# Mutational analysis of a minibinder against a DUF1284 protein

The target was a DUF1284 domain-containing protein from Bacillota.

Target sequence: MTRLRGHHLFCATLFQGSGYDQAFTAQMERTLAALEAGEDFTLCAGPDSLCAACPNLRPGERCAHGTSDVARRDAAALAAVGFQPGQSLSPSQAGERLRQVTESQWGSVCAGCRWRKAGLCSWGLFQRLRAQRFV

Starting binder sequence: GREEREFRRLFRRMLRFLRRNGLRFRFRFMPSGNVWIFVYFPMEERSVRKMRRFLRFLERFPELRLRVIVFMMPTN

Predicted structure:
């Protein structure tokens, strides 16, 4: 069963890590393929299936990019969609709630995100992604 | 069909755009009919600008946007 933490639900297509790490790339592709196939997944509060293969995962379930910031974004993401850790969902169920997320909620989840800072992610892109994904 | 021929024409144009801009990529045709494209680039100003140009290119072509799913893969 694929496990996703809250902010990965918002940015399923934008994962951090080395693109040449075969283990991480393989895990990401398996996760994305399962979601596209409509397979259910479980929400989690800490490191998820993608984090398990991520080179930034540190001992003690810490993240090299900021453990508390990532946890804050996870909590904001789950609050915005109204789900709880441990809950199992279909991609379609998640998509229905993602389409109701407001710009303010998105801004809170993605505050400080390095993709947003680089200009590669925006509210407009989020709106388009949620229309294309999680159907 | 006509829609598939137009998509393939635009898809080839997209690949030329990526090559012309020096953006490394892989793609996979998915059973759903979507096409996944993985674009690899360092998170540095020059390469980020090229990636932004690619995203704007996709905005111009609804046929691509509807079927092409882009995964941004930082190399640093």
């Amino acid at each position: 069963m694929t496990r996703l933490r809250g902010h990965h639900l918002f940015c399923a297509t934008l994962f951090q890590g080395s693109g040449y790490d075969q283990a991480f790339t393989a895990q990401m592709e398996r996760t994305l393929a399962a979601l596209e196939a409509g397979e259910d997944f479980t929400l989690c509060a800490g490191p998820d299936s993608l984090c398990a293969a991520c080179p930034n995962l540190r001992p003690g379930e810490r993240c090299a990019h900021g453990t508390s910031d990532v946890a804050r974004r996870d909590a904001a993401a789950l609050a915005a969609v109204g789900f709880q850790p441990g809950q199992s969902l279909s991609p379609s169920q998640a998509g229905e709630r993602l389409r109701q997320v407001t710009e303010s909620q998105w801004g809170s989840v993605c505050a400080g995100c390095r993709w947003r800072k680089a200009g590669l992610c925006s509210w407009g892109l989020f709106q388009r992604l949620r229309a294309q994904r999680f159907v | 069909g006509r829609e598939e021929r137009e998509f393939r024409r635009l898809f080839r144009r997209m690949l030329r755009f990526l090559r012309r801009n020096g953006l490394r990529f892989r793609f996979r045709f998915m059973p759903s009919g979507n096409v996944w494209i993985f674009v690899y680039f360092p998170m540095e100003e020059r390469s980020v600008r090229k990636m932004r140009r690619f995203l704007r290119f996709l905005e111009r072509f609804p046929e691509l946007r509807l079927r092409v799913i882009v995964f941004m893969m930082p190399t640093n």

All structures and effects on binding were computed, not measured.

## 1. Y40->H, V48->L, E59->Q, I69->E

Relative to the starting binder, Y40->H, V48->L, E59->Q and I69->E together weakened the predicted association. The original residues had packed against target G19 (Y40), A118 and L120 (V48) and R133 (I69), while E59 had formed a salt bridge with target R128. The variant could not be placed reliably, leaving the cause unresolved.

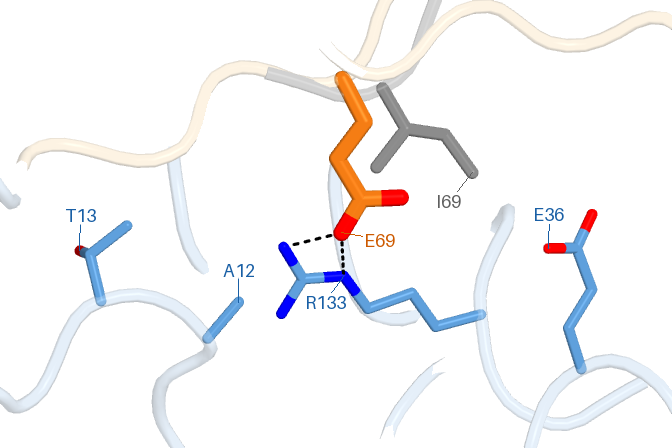
Binder I69->E (old side chain gray, new orange) with target A12, T13, E36 and R133 (blue). Here and below, any dashes link polar atoms that lie close in one sampled model; a bond that most other predictions lack is treated as absent in the text.

## 2. I69->L

For the I69->L variant, predicted binding persisted essentially unchanged. Both isomers lay against target R133 from the binder's third strand, suggesting that side-chain branching mattered little here. The mutation was not retained.

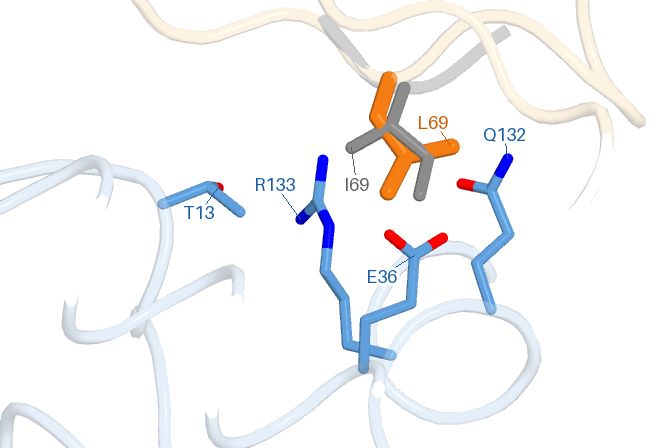
Binder I69->L with target T13, E36, Q132 and R133.

## 3. S32->H, Y40->F, E59->I, P74->Y

With S32->H, Y40->F, E59->I and P74->Y, the binder was predicted to bind far less tightly. Binder S32 had hydrogen-bonded to target E36, Y40 and P74 had contacted target G19, and P74 had also met target W115. Isoleucine could not replace the E59 salt bridge, but no dependable complex emerged and no single mutation could be blamed.

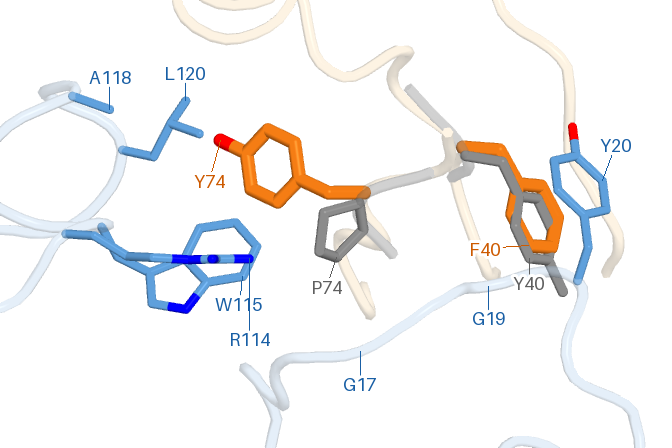
Binder P74->Y and Y40->F, overlaid on the earlier pose, with target G17, G19, Y20, R114, W115, A118 and L120.

## 4. M43->R, V48->I, F71->W, P74->D

Combining M43->R, V48->I, F71->W and P74->D seemed to hurt modelled binding. Binder M43 and P74 had both rested against target W115, so charges there may have disrupted nonpolar packing. Alternatively, enlarging binder F71 may have crowded target T13 and L32. The variant's placement was too uncertain to tell.

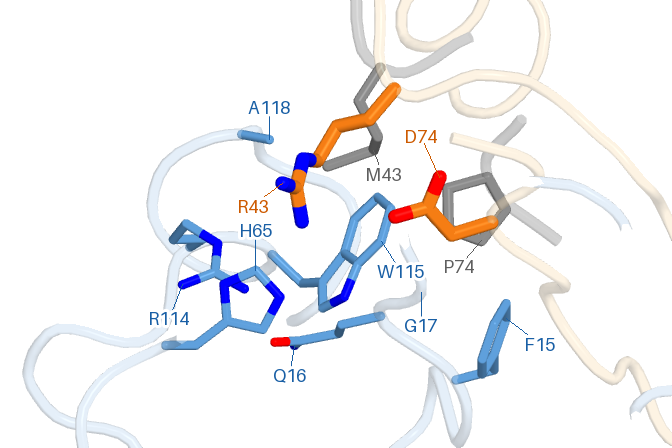
Binder P74->D and M43->R with target F15, Q16, G17, H65, R114, W115 and A118.

## 5. N34->D

The N34->D variant lost predicted affinity. N34, on the binder's second strand, had hydrogen-bonded to target E36. Aspartate lacks the amide donor and would repel that glutamate, a plausible explanation although the new contacts could not be established.

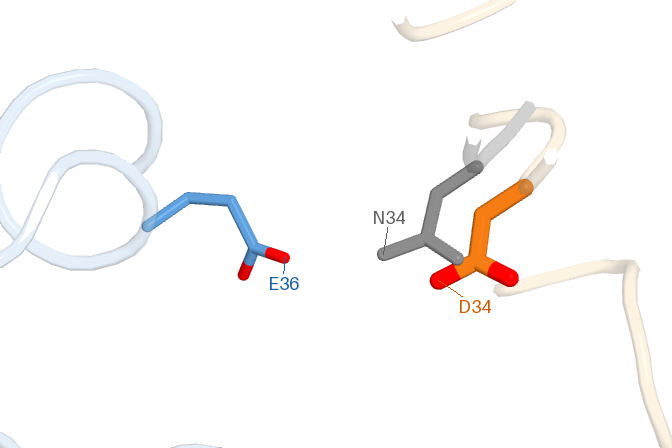
Binder N34->D with target E36.

## 6. F41->R, R52->Y, E59->S, I69->L

When F41->R, R52->Y, E59->S and I69->L were combined, computed binding worsened greatly. No trustworthy arrangement was obtained. Binder F41 had packed against target W115 and L120, and R52 against target G119. Since I69->L alone had been neutral, likelier causes included the new charge beside that hydrophobic pair and the loss of the E59 salt bridge.

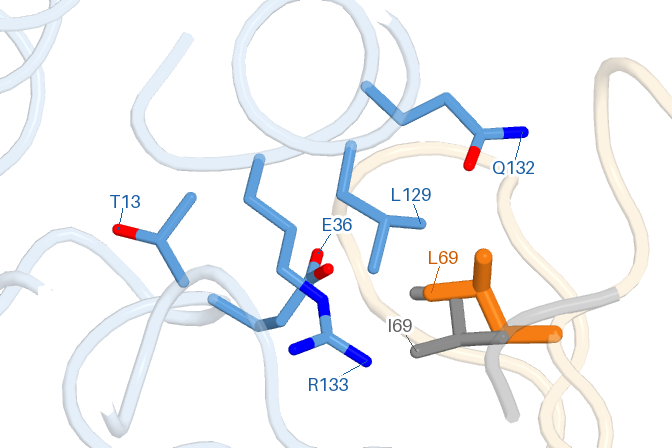
Binder I69->L with target T13, E36, L129, Q132 and R133.

## 7. L66->D

Relative to the current lead, still the starting design, L66->D did not appreciably alter the predicted association. L66, in the binder's third helix, had only grazed target Q132. The aspartate variant made a backbone hydrogen bond there without evident benefit and was not kept.

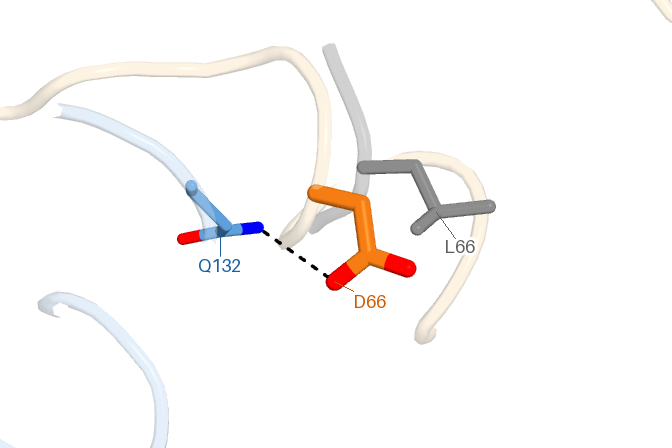
Binder L66->D with target Q132.

## 8. R24->D

For the R24->D variant, binding was expected to stay about the same. This binder loop position merely brushed target Y20 with either charge, which suggested that it was peripheral. R24 was kept.

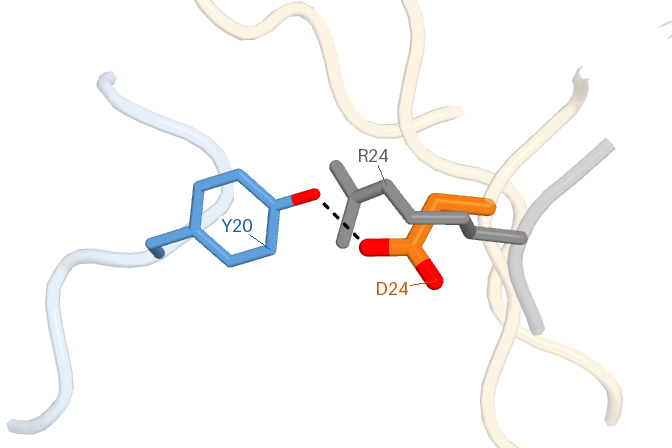
Binder R24->D with target Y20.

## 9. N34->V, M43->A, V48->N, L55->M

With N34->V, M43->A, V48->N and L55->M, the modelled binder appeared to bind less tightly. Valine could not supply the N34 side-chain hydrogen bond to target E36. The other original residues had covered target W115, A118 and L120, where smaller or more polar replacements may have packed poorly. No reliable structure was available to check either explanation.

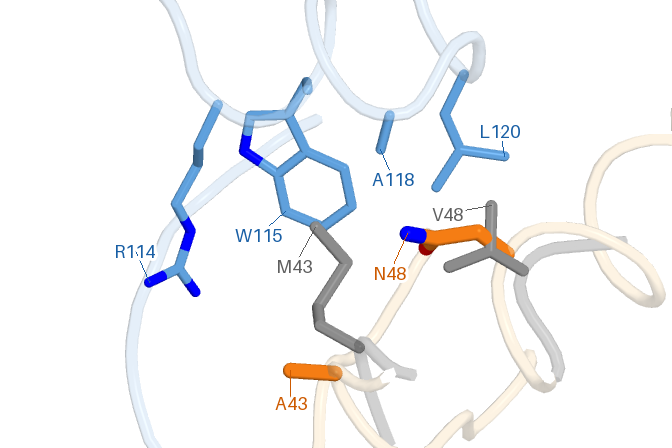
Binder M43->A and V48->N, overlaid on the earlier pose, with target R114, W115, A118 and L120.

## 10. F41->L, E59->Y, R65->L, V68->Q

Together, F41->L, E59->Y, R65->L and V68->Q seemed to impair predicted binding. The binder shifted, with Y59 packing against target L125 and R128 and hydrogen-bonding to the L125 backbone. Binder L65 met target R128 and L129, and Q68 made a backbone hydrogen bond to target R133. These gains apparently did not offset the loss of the E59 salt bridge and of steady contact at binder position 41.

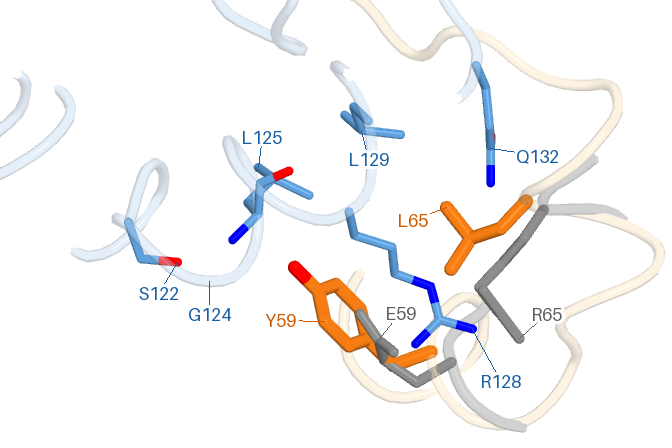
Binder R65->L and E59->Y with target S122, G124, L125, R128, L129 and Q132.

## 11. L66->R

The L66->R variant roughly kept its predicted affinity and was not adopted. Like the aspartate variant, it turned a glancing contact with target Q132 into a backbone hydrogen bond. Similar outcomes with opposite charges suggested that this side chain contributed little.

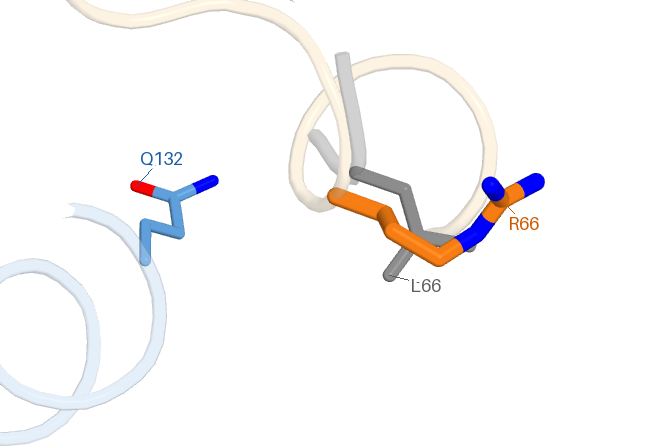
Binder L66->R with target Q132.

## 12. Y40->L

When Y40->L was introduced, computed binding held. Y40, on the binder's second strand, had lain against target G19, whereas leucine made no consistent contact. That tyrosine contact therefore seemed dispensable, and the starting design remained the current lead.

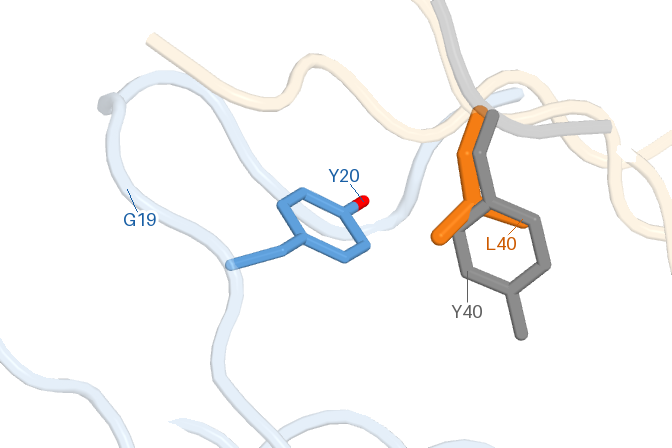
Binder Y40->L with target G19 and Y20.

## 13. R65->E

Relative to the current lead, R65->E strengthened the predicted association. R65, in the binder's third helix, had made a backbone hydrogen bond to target Q132 but placed a positive charge near target R128. Glutamate instead packed against R128 and formed a salt bridge, probably turning repulsion into attraction. Binder W36, R52 and E59 also gained packing against target E29, L120 and R128, respectively. This variant became the current lead.

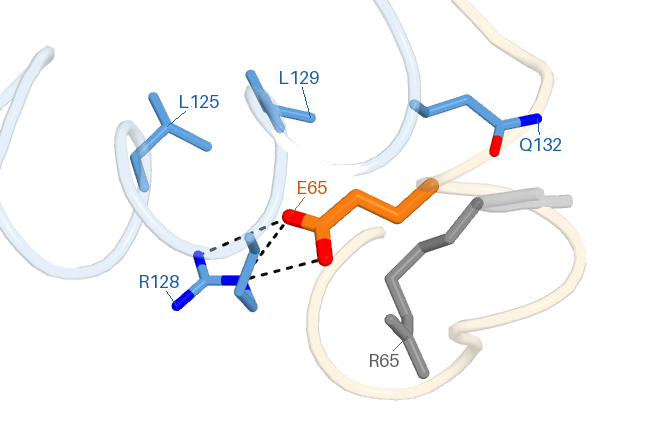
Binder R65->E with target L125, R128, L129 and Q132.

## 14. E59->V

For the E59->V variant, predicted binding deteriorated. E59, in the binder's second helix, had provided both packing and a salt bridge at target R128. Valine made no stable contact, and binder L66 lost its packing against target Q132. Even with E65 present, the second glutamate appeared to matter.

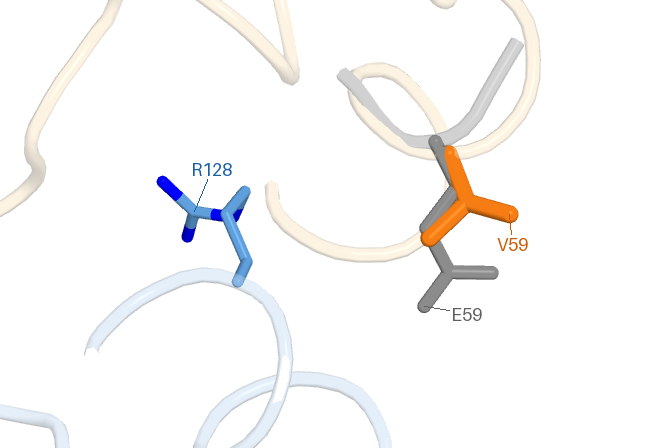
Binder E59->V with target R128.

## 15. F41->L, M51->L, E65->Q, T75->S

With F41->L, M51->L, E65->Q and T75->S, the binder was predicted to bind much less tightly. Neutral Q65 lost the salt bridge to target R128. Binder L41 lost contact with target L120, L51 preserved it, and position 75 remained disengaged. The binder also moved, bringing its R67 near the like-charged target R133 and losing packing at L66, I69 and F71, although N34 gained packing against target E36. The lost charge pair plausibly contributed, but its effect was not isolated.

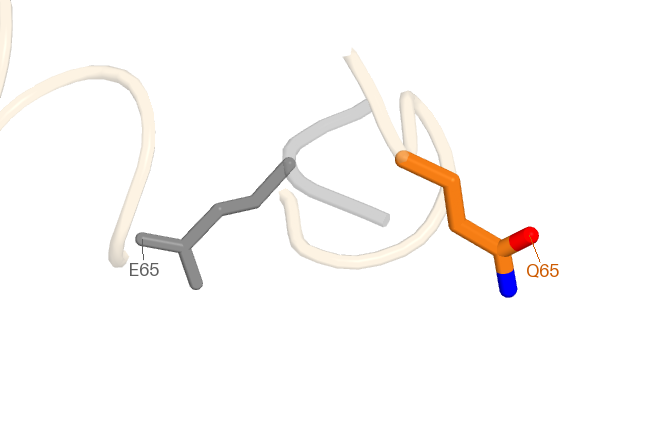
Binder E65->Q, with the old binder overlaid on the new pose and no target residue close enough to draw.

## 16. P74->V

The P74->V mutation seemed to help predicted binding. On the binder's third strand, valine preserved packing against target W115 and formed backbone-to-backbone hydrogen bonds with target G19 and Y20. Unlike proline, valine has a backbone NH, which may have allowed better pairing with this target loop. The mutation was carried forward alongside R65->E.

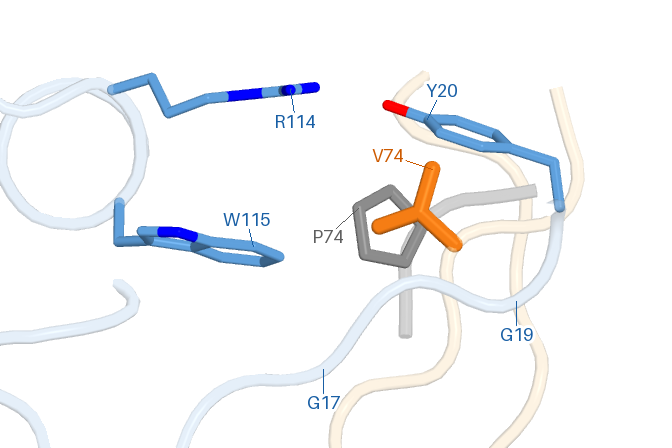
Binder P74->V with target G17, G19, Y20, R114 and W115.

## 17. N34->R, Y40->W, M43->W, V70->L

The variant carrying N34->R, Y40->W, M43->W and V70->L gained predicted affinity and became the current lead. Binder R34 replaced a hydrogen bond to target E36 with a salt bridge and also hydrogen-bonded to the target Q132 backbone. W40 packed against target G19 and hydrogen-bonded to its backbone, whereas Y40 had no longer made steady contact.

In a binder loop, the broad W43 ring extended methionine's coverage of target W115 and L120 to R114 and A118. Binder position 70 remained marginal. Elsewhere, binder F41 and M73 gained packing while V48 and M72 lost some. Charge pairing and wider aromatic coverage may both have helped, but no mutation could be credited individually.

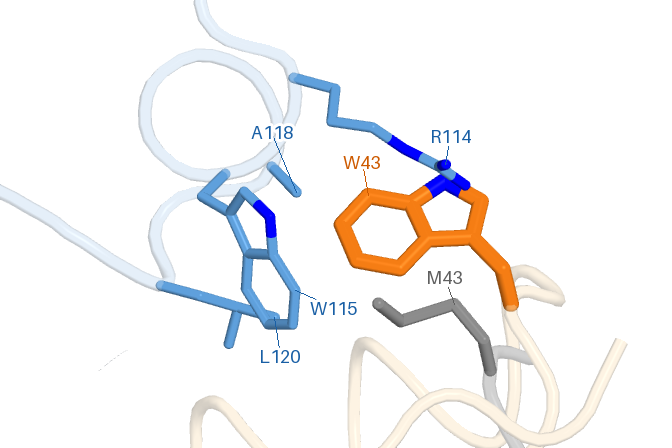
Binder M43->W with target R114, W115, A118 and L120.

## Final design and interface preferences

The best design combined N34->R, Y40->W, M43->W, R65->E, V70->L and P74->V. It was predicted to bind far better than the starting design, with a confidently modelled interface.

Final binder sequence: GREEREFRRLFRRMLRFLRRNGLRFRFRFMPSGRVWIFVWFPWEERSVRKMRRFLRFLERFPELELRVILFMMVTN

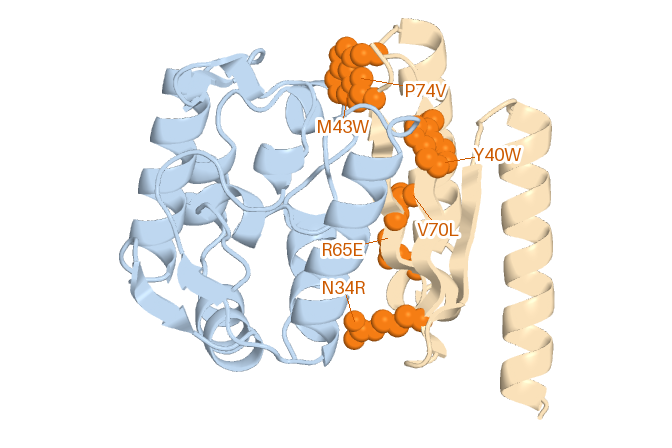
The final complex, with the target pale blue, the binder pale orange and side chains differing from the start as orange spheres.

The predictions favored complementary charge, most clearly glutamates at binder positions 59 and 65 beside target R128. Target E36 was served by a hydrogen-bond donor or positive side chain at binder position 34, together with S32, while binder R28 paired with target E29.

They also favored hydrophobic coverage of target W115 and L120, supplied by binder F41, W43, V48, M51, L55, M72 and V74. Valine was preferred to proline at position 74, although its backbone hydrogen bonds were not evident in the final complex. Binder W36, F38, F71 and M73 covered the target helix spanning F24 to A33, and W40 met target G19, but their individual contributions were not isolated.

Binder positions 24, 66 and 69 tolerated the single mutations tried without benefit. The predictions argued against aspartate at 34, arginine at 65 and removal of the carboxylate at 59. Less directly, the combined variants cautioned against replacing F41 or placing small, polar or charged side chains against target W115 and L120.